Interviewer: What surface does this minibinder cover on its target, a carrier domain-containing protein from Actinomycetes?

Designer: Mostly one helical face, with a hydrophobic patch around a tryptophan and acidic side chains along its edge. All structures and binding effects here are computed, not measured.

Interviewer: The target sequence is: MITESDVARLLRESGLPLAEWDSSTELVLDSLTSVWLLHHLEEQYGIVVGPEDEDEVAASDSIGSLHLVLRRVQAGALEGARHVP

The 93-residue starting binder is: SPGLSEEERERREARELAKQLAAFAIENLPHSNNPERIRRLIRLFSGVVNLEFLIEEMEEHLRRGEFSEDERRAIEEFLRLLREYHEEERRRQ

In silico complex, binder last:
């Protein structure tokens, strides 16, 4: 399962200048960072974030909240079930 | 209408974004070999940058940059898929 440390690494790889961080570290994701993040999620974790979840990912305002969204998307994919209705 | 200065400013801002994306892509993309994943990425780029400008900026990087044979081949393949997507996009309009 994806961790907060994984999220921070992916954000750095996506061009976000992220220094020391914790779960409450504030995020302001611009469109370019979001696109790269979605790409790295698919490339490294096989997580394809669908259109219904893209807005929630982009709107995440902390490392912790982004991590929770991505854990939920990852968990849905592993169960073979689609996201909640 | 305000004429050239507003349209020129918007065009310059769009070009600048494409330059930034091209530079970042050159540093980060050469390791992907899955065309379907690359096509999904290009679709995402099309929502944030002018693809015509992106193509031009990528071509400029190839002309100016020093790349290994493998790096050049990967960038050229990405550029081929990018041009292909852009042409398909034009037909849908």
């Amino acid at each position: 399962m994806i961790t907060e440390s994984d999220v921070a690494r992916l954000l750095r790889e996506s061009g976000l200048p992220l220094a020391e961080w914790d779960s409450s570290t504030e995020l302001v994701l611009d469109s370019l960072t979001s696109v790269w993040l979605l790409h790295h999620l698919e490339e490294q974790y096989g997580i394809v974030v669908g259109p219904e979840d893209e807005d929630e990912v982009a709107a995440s305002d902390s490392i912790g909240s982004l991590h929770l969204v991505l854990r939920r998307v990852q968990a849905g994919a592993l169960e073979g079930a689609r996201h909640v209705p | 209408s305000p004429g050239l200065s507003e349209e020129e400013r918007e065009r310059r801002e769009a070009r600048e974004l494409a330059k930034q994306l091209a530079a970042f892509a050159i540093e980060n993309l050469p390791h992907s070999n899955n065309p379907e994943r690359i096509r999904r990425l290009i679709r995402l780029f099309s929502g944030v940058v002018n693809l015509e400008f992106l193509i031009e900026e990528m071509e400029e990087h190839l002309r100016r940059g020093e790349f290994s044979e493998d790096e050049r081949r990967a960038i050229e393949e990405f550029l081929r898929l990018l041009r292909e997507y852009h042409e398909e996009e034009r037909r849908r309009q």

How do they meet?

Designer: The binder's first helix lays Leu17, Leu21, Phe24 and Ala25 around target Leu32 and Trp36. Its second sets Leu41, Leu44, Phe45 and Val48 along the stretch from target Ser31 to His39, while binder Arg37, Arg40 and Arg43 face glutamates. Each candidate is compared with the current lead, initially this design.

Interviewer: How would you classify the effect of A25G on binding: increased, decreased or unchanged?

Designer: Essentially unchanged, as predicted. Binder Ala25 rests against target Trp36, which glycine only grazes. That methyl group seems to contribute little, and the starting design stays.

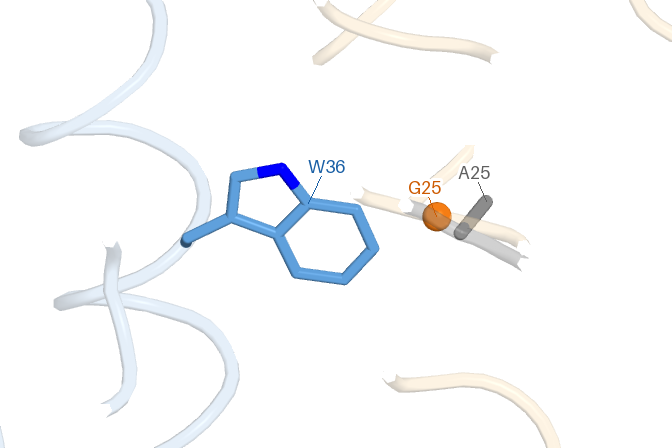
A25G beside target Trp36, with the old side chain gray, the new one orange and target residues blue. Dashes in these pictures mark polar contacts in a single prediction; the description keeps to bonds found in a majority of the models.

Interviewer: Would L21I+R37Y+L41I+V48S bind better or worse than the current lead?

Designer: Far worse, by prediction. Binder Leu21 and Leu41 normally flank target Trp36, Arg37 meets target Glu42 and Glu43, and Val48 covers target Ser31 and Val35. No reliable bound arrangement emerges, so I can't apportion the blame.

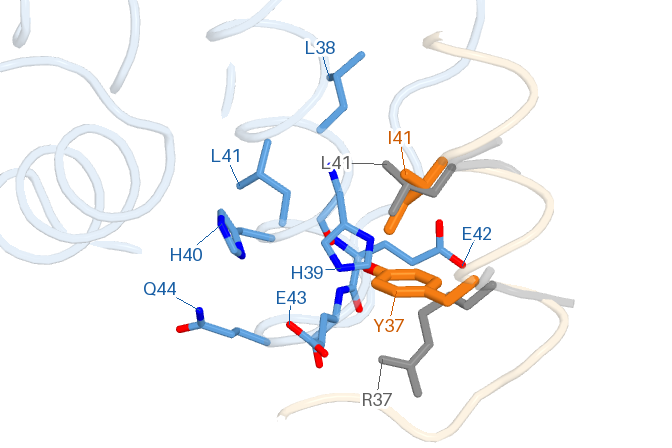
R37Y and L41I laid onto the earlier design's pose, near target His39, Glu42 and Glu43.

Interviewer: Summarise what L41S+V48L means for binding.

Designer: Reduced binding is predicted, with no dependable placement of the binder. In the second helix, serine may be too small and polar to replace Leu41 against target Trp36 and His39, though the larger leucine at 48 could also fit poorly.

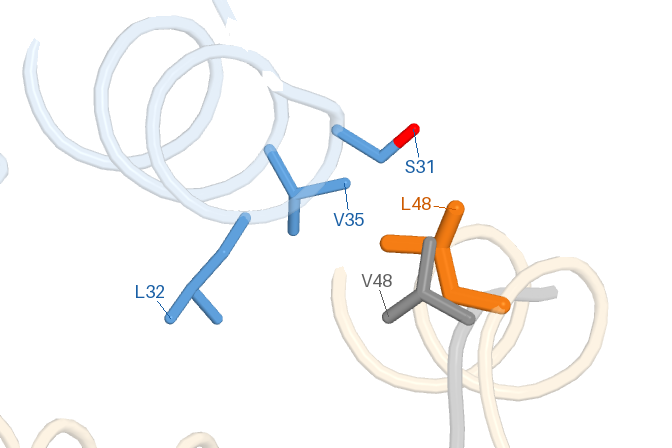
V48L near target Ser31, Leu32 and Val35.

Interviewer: Does binding survive A25W+R40H intact?

Designer: No, it is predicted to weaken sharply. Tryptophan at binder position 25 may crowd target Trp36, and the shorter, mostly neutral histidine is unlikely to keep Arg40's salt bridge to target Glu42. Both are inferences, since the complex is uncertain.

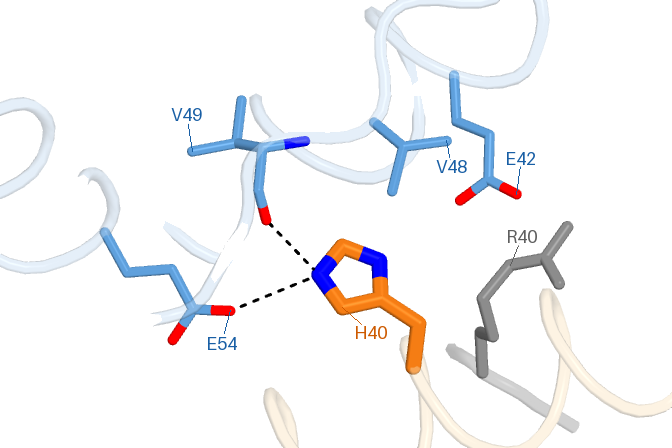
R40H near target Glu42, Val48 and Glu54.

Interviewer: What happens to binding if we go with L29Y+R40E+L44M+V48S?

Designer: Predicted binding gets much weaker, and the geometry is unresolved. Binder Glu40 would put a negative charge beside target Glu42, while the substitutions at 44 and 48 alter the hydrophobic cover over target Val35. Binder Leu29, in a loop, has no lasting contact to lose.

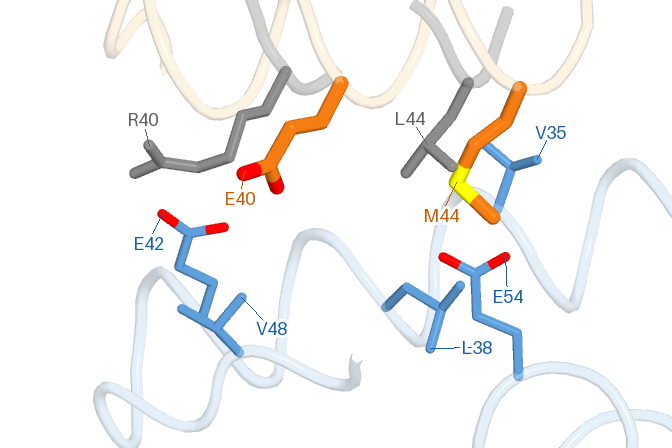
L44M and R40E laid onto the earlier design's pose, near target Val35, Leu38 and Glu42.

Interviewer: Is binding increased, decreased or unchanged with A25T+R37P?

Designer: Greatly increased in the prediction, so this becomes the current lead. Binder Thr25 stays against target Trp36, and Pro37 keeps target Glu42 but loses Glu43. Those contacts hardly explain the gain. Threonine may fill space better, or proline may steady the start of the second helix, but the pair doesn't separate them.

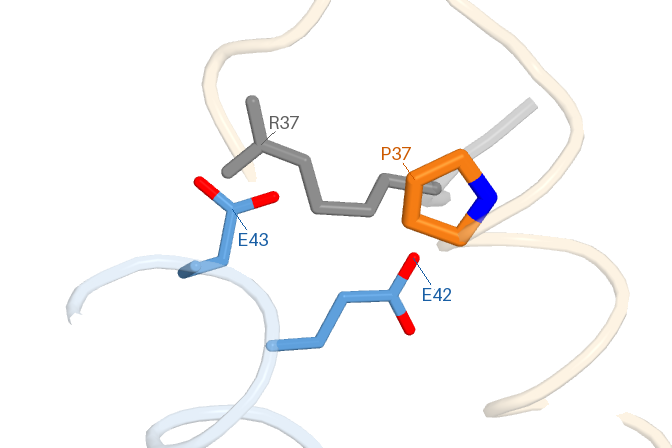
R37P beside target Glu42 and Glu43.

Interviewer: Would Q20W bind better or worse than that?

Designer: Worse, as modelled. Gln20, in the binder's first helix, only brushes target Leu32. Tryptophan settles against it, and binder Val48 now reaches it too. The added contacts don't account for the decline, and Gln20 stays.

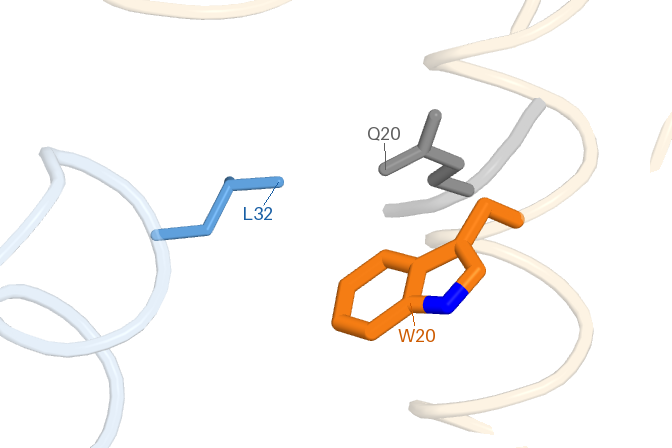
Q20W beside target Leu32.

Interviewer: Sum up the binding consequence of F24Q.

Designer: Enhanced binding is predicted, and the substitution is carried forward. Binder Phe24 lies against target Ser14, Gly15 and Trp36. Glutamine gives up the first two but adds a hydrogen bond to Trp36 while still lying against it. That bond plausibly outweighs the lost packing, which includes binder Pro30's contact with target His39.

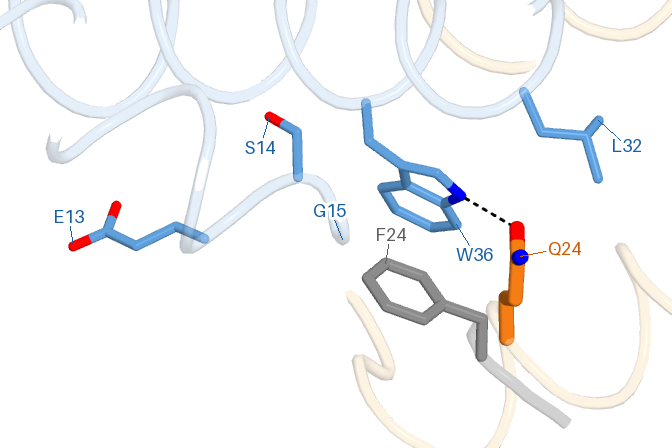
F24Q among target Ser14, Gly15, Leu32 and Trp36.

Interviewer: Does binding come through Q24F+L41Q intact?

Designer: No, computed binding falls steeply. Restoring binder Phe24 removes the hydrogen bond to target Trp36. Binder Gln41 forms one to target His39 but loses leucine's contact with Trp36. The drop exceeds what reversing F24Q should cost, suggesting that position 41 needs its hydrophobic side chain.

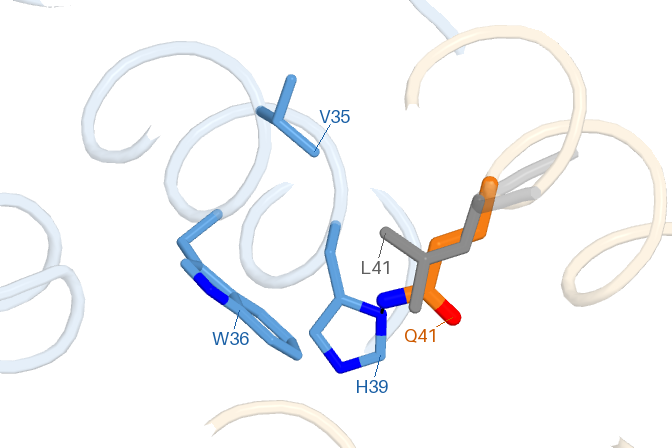
L41Q near target Val35, Trp36 and His39.

Interviewer: What happens if we go with G47R?

Designer: Very little; predicted binding is roughly unchanged. Gly47, in the binder's second helix, has no consistent partner, whereas arginine forms salt bridges with target Glu54 and Asp55. Exposed charge pairs may barely repay the cost of shedding water. The current lead keeps glycine.

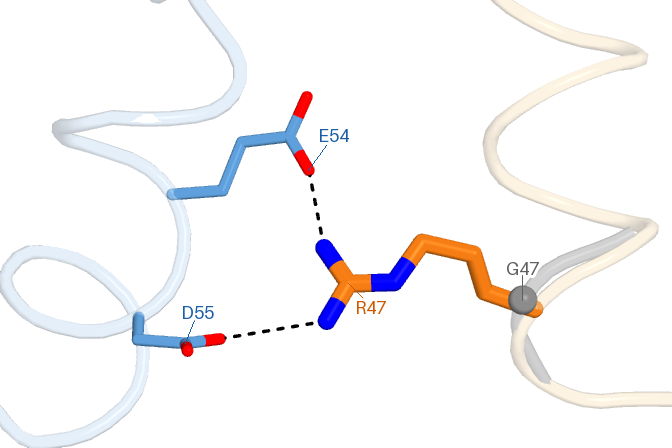
G47R beside target Glu54 and Asp55.

Interviewer: Classify the effect of Q24Y+P37D on binding.

Designer: Strongly decreased, by prediction. Binder Tyr24 still touches target Trp36, but its hydrogen bond goes to the backbone of target Glu13. Binder Asp37 loses contact with target Glu42, perhaps through charge repulsion, and binder Arg40 leaves target Val48. Either substitution could be responsible.

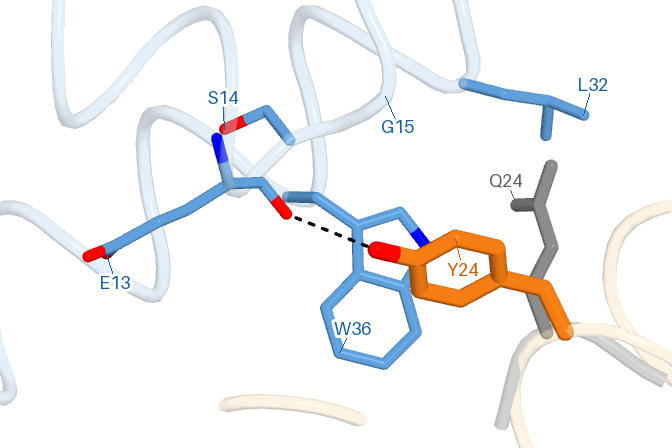
Q24Y near target Glu13, Leu32 and Trp36.

Interviewer: Would L21F+P37I+L44R+F45W bind better or worse than the current lead?

Designer: Much worse, as computed. Binder Arg44 gains salt bridges to target Glu42 and Glu54 but abandons Val35, while binder Ile37 and Trp45 keep their predecessors' partners. The first helix seems to loosen: Leu17 leaves target Leu32, positions 21 and 25 leave target Trp36, and Gln24 loses its hydrogen bond. The added bulk may prevent a close fit.

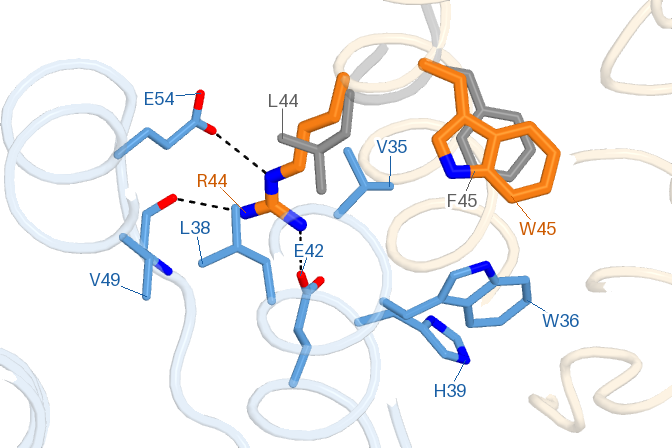
L44R and F45W among target Val35, Trp36, Glu42 and Glu54.

Interviewer: How would you summarise T25V+N28L+R40N+L41S?

Designer: Greatly reduced binding is expected. Binder Val25 and the loop's Leu28 remain against target Trp36, but Ser41 loses it, hydrogen bonding to target His39. Binder Asn40 has no salt bridge to target Glu42, and binder Leu44 slips off target Val35. Shortening two second-helix side chains probably costs both packing and charge pairing.

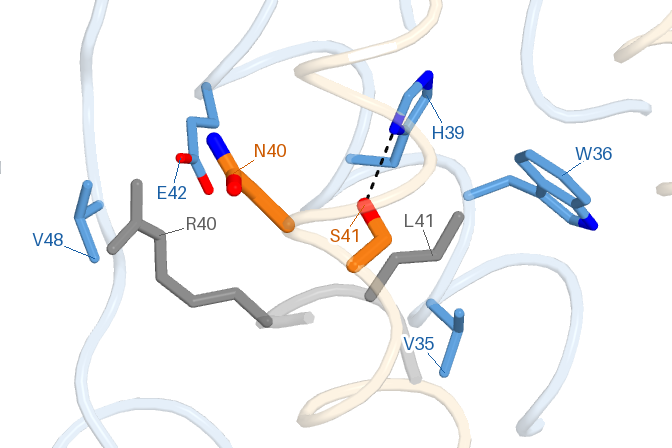
L41S and R40N near target Trp36, His39 and Glu42.

Interviewer: Does binding survive H61N intact?

Designer: No, it weakens greatly in the prediction. Position 61 is in the binder's third helix, and neither residue there holds a target contact. Yet binder Leu21 leaves target Leu32, Thr25 leaves target Trp36, and the hydrogen bond to Trp36 passes from binder Gln24 to Gln20. An indirect shift of the first helix is possible, but the contacts don't reveal the cause.

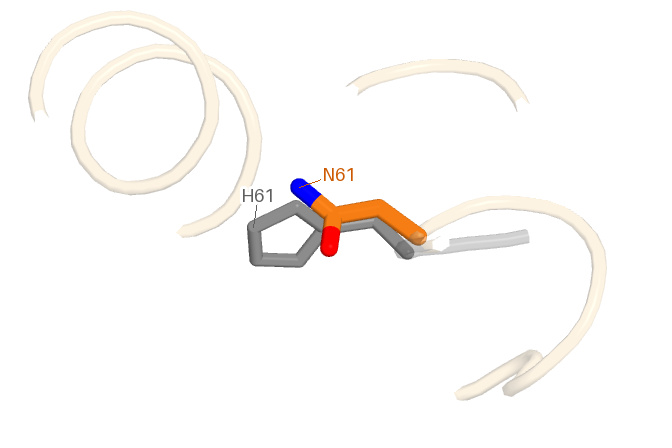
H61N, with no target residue close enough to be drawn.

Interviewer: What happens to binding with L21P+R43L+F45L+V48A?

Designer: It is predicted to get far weaker. Binder positions 21 and 45 lose target Trp36, position 48 loses target Val35, and position 43 loses its salt bridge to target Glu54. Proline may also distort the middle of the first helix. No single loss can be singled out.

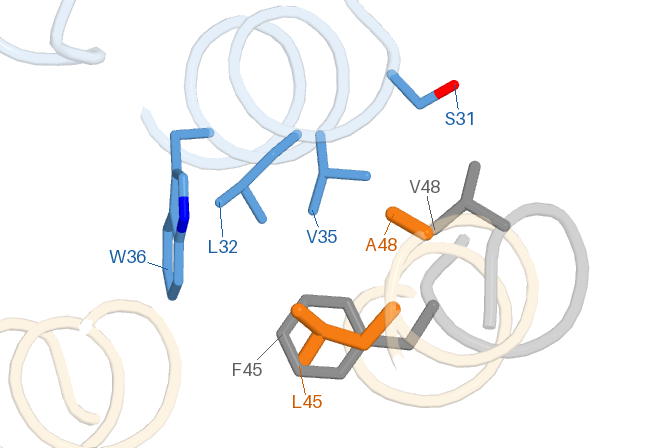
V48A and F45L near target Ser31, Val35 and Trp36.

Interviewer: Does L21R+R40I leave binding increased, decreased or unchanged?

Designer: Heavily decreased, by prediction, with no trustworthy docked structure. Binder Arg21 would bring charge to the hydrophobic target Leu32 and Trp36, while Ile40 would remove the charge facing target Glu42. Both look mismatched to their surroundings.

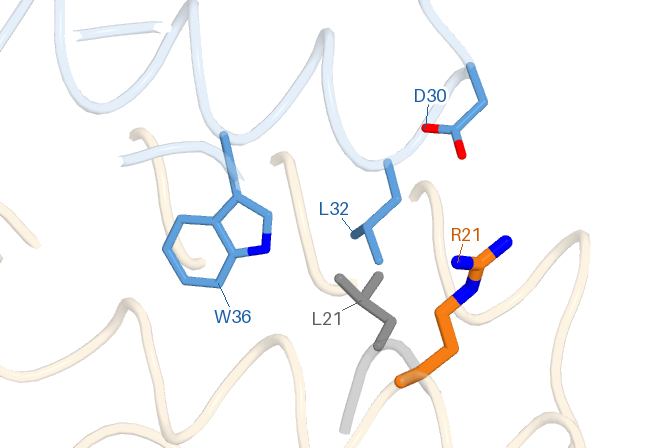
L21R near target Asp30, Leu32 and Trp36.

Interviewer: Would L21A+H31N+P37R+G47R bind better or worse than the current lead?

Designer: Better, as predicted, and all four substitutions are kept. Binder Ala21 retains target Leu32 but not Trp36, and binder Phe45 now reaches Leu32 too. The restored Arg37 lies along target His39, Glu42 and Glu43, forming a salt bridge with Glu42, and Arg47 pairs with target Glu54 and Asp55. Binder loop position 31 has no stable contact either way. G47R alone makes little difference in the earlier candidate, so the credit goes to the combination.

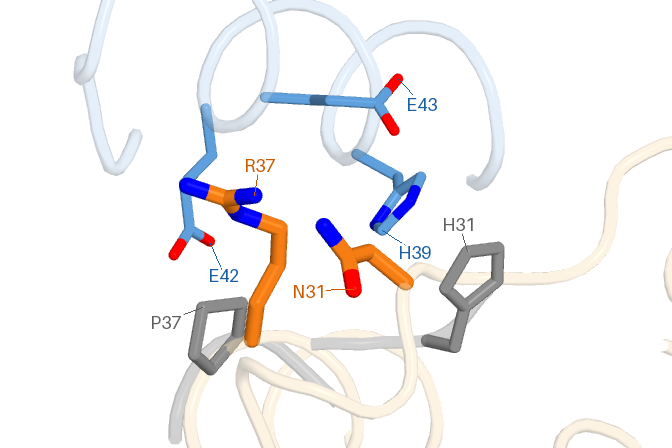
P37R and H31N, with target His39, Glu42 and Glu43.

Interviewer: Summarise the consequence of A21F for binding.

Designer: Much reduced binding is predicted, so alanine stays. Binder Phe21 reaches target Val35 as well as Leu32, but binder Leu17 and Gln20 lose Leu32, and Asn28 loses target Trp36. The ring probably acts as a wedge, lifting its neighbours away.

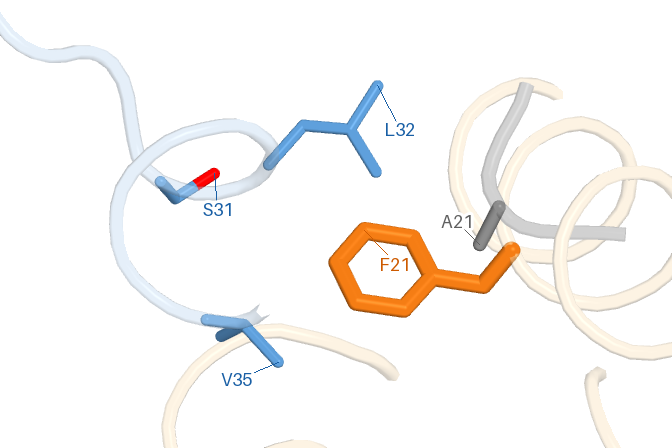
A21F near target Ser31, Leu32 and Val35.

Interviewer: Does binding survive R37A intact?

Designer: Yes, it is predicted to stay about the same. Binder Ala37 still touches target Glu42, though the salt bridge and the contacts with target His39 and Glu43 disappear. They seem dispensable, perhaps because binder Arg40 already pairs with Glu42. The current lead stands.

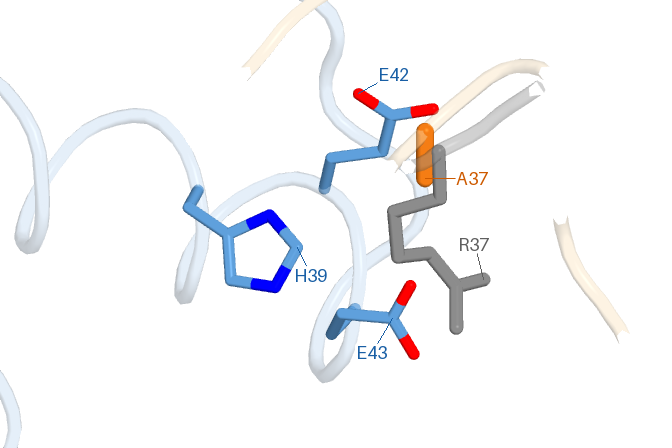
R37A beside target His39, Glu42 and Glu43.

Interviewer: Which design comes out best overall?

Designer: The one carrying L21A+F24Q+A25T+H31N+G47R relative to the start, with position 37 back to arginine. It is predicted to bind far better than the starting design, through a confidently modelled interface. Its sequence is: SPGLSEEERERREARELAKQAAAQTIENLPNSNNPERIRRLIRLFSRVVNLEFLIEEMEEHLRRGEFSEDERRAIEEFLRLLREYHEEERRRQ

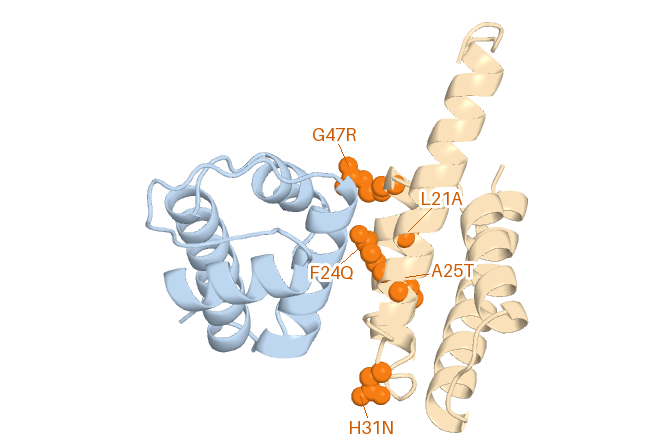
The whole final complex, with the target pale blue, the binder pale orange and side chains that differ from the start as orange spheres.

Interviewer: So what does this target want from a binder?

Designer: The predictions favor close hydrophobic cover over target Leu32, Val35, Trp36 and Leu38, supplied by binder Leu17, Leu41, Leu44 and Phe45, with Val48 alongside on target Ser31. The case is strongest for Leu41, since every candidate replacing it fares worse, although each carries other substitutions too. On the first helix they favor modest side chains: alanine or leucine at 21, a small residue such as threonine at 25, and glutamine at 24 to hydrogen bond with target Trp36.

Around the acidic edge they favor positive charge, with binder Arg40 facing target Glu42 and Arg43 facing target Glu54, though neither is tested alone. The further salt bridges from binder positions 37 and 47 appear to add little individually.

They argue against large rings at binder positions 20 and 21, and, less directly, against polar replacements in the hydrophobic centre and acidic residues facing target Glu42. They also favor keeping binder His61, even though it sits away from the interface. An extra contact is best judged by whether the neighbouring residues keep their hold on target Leu32 and Trp36.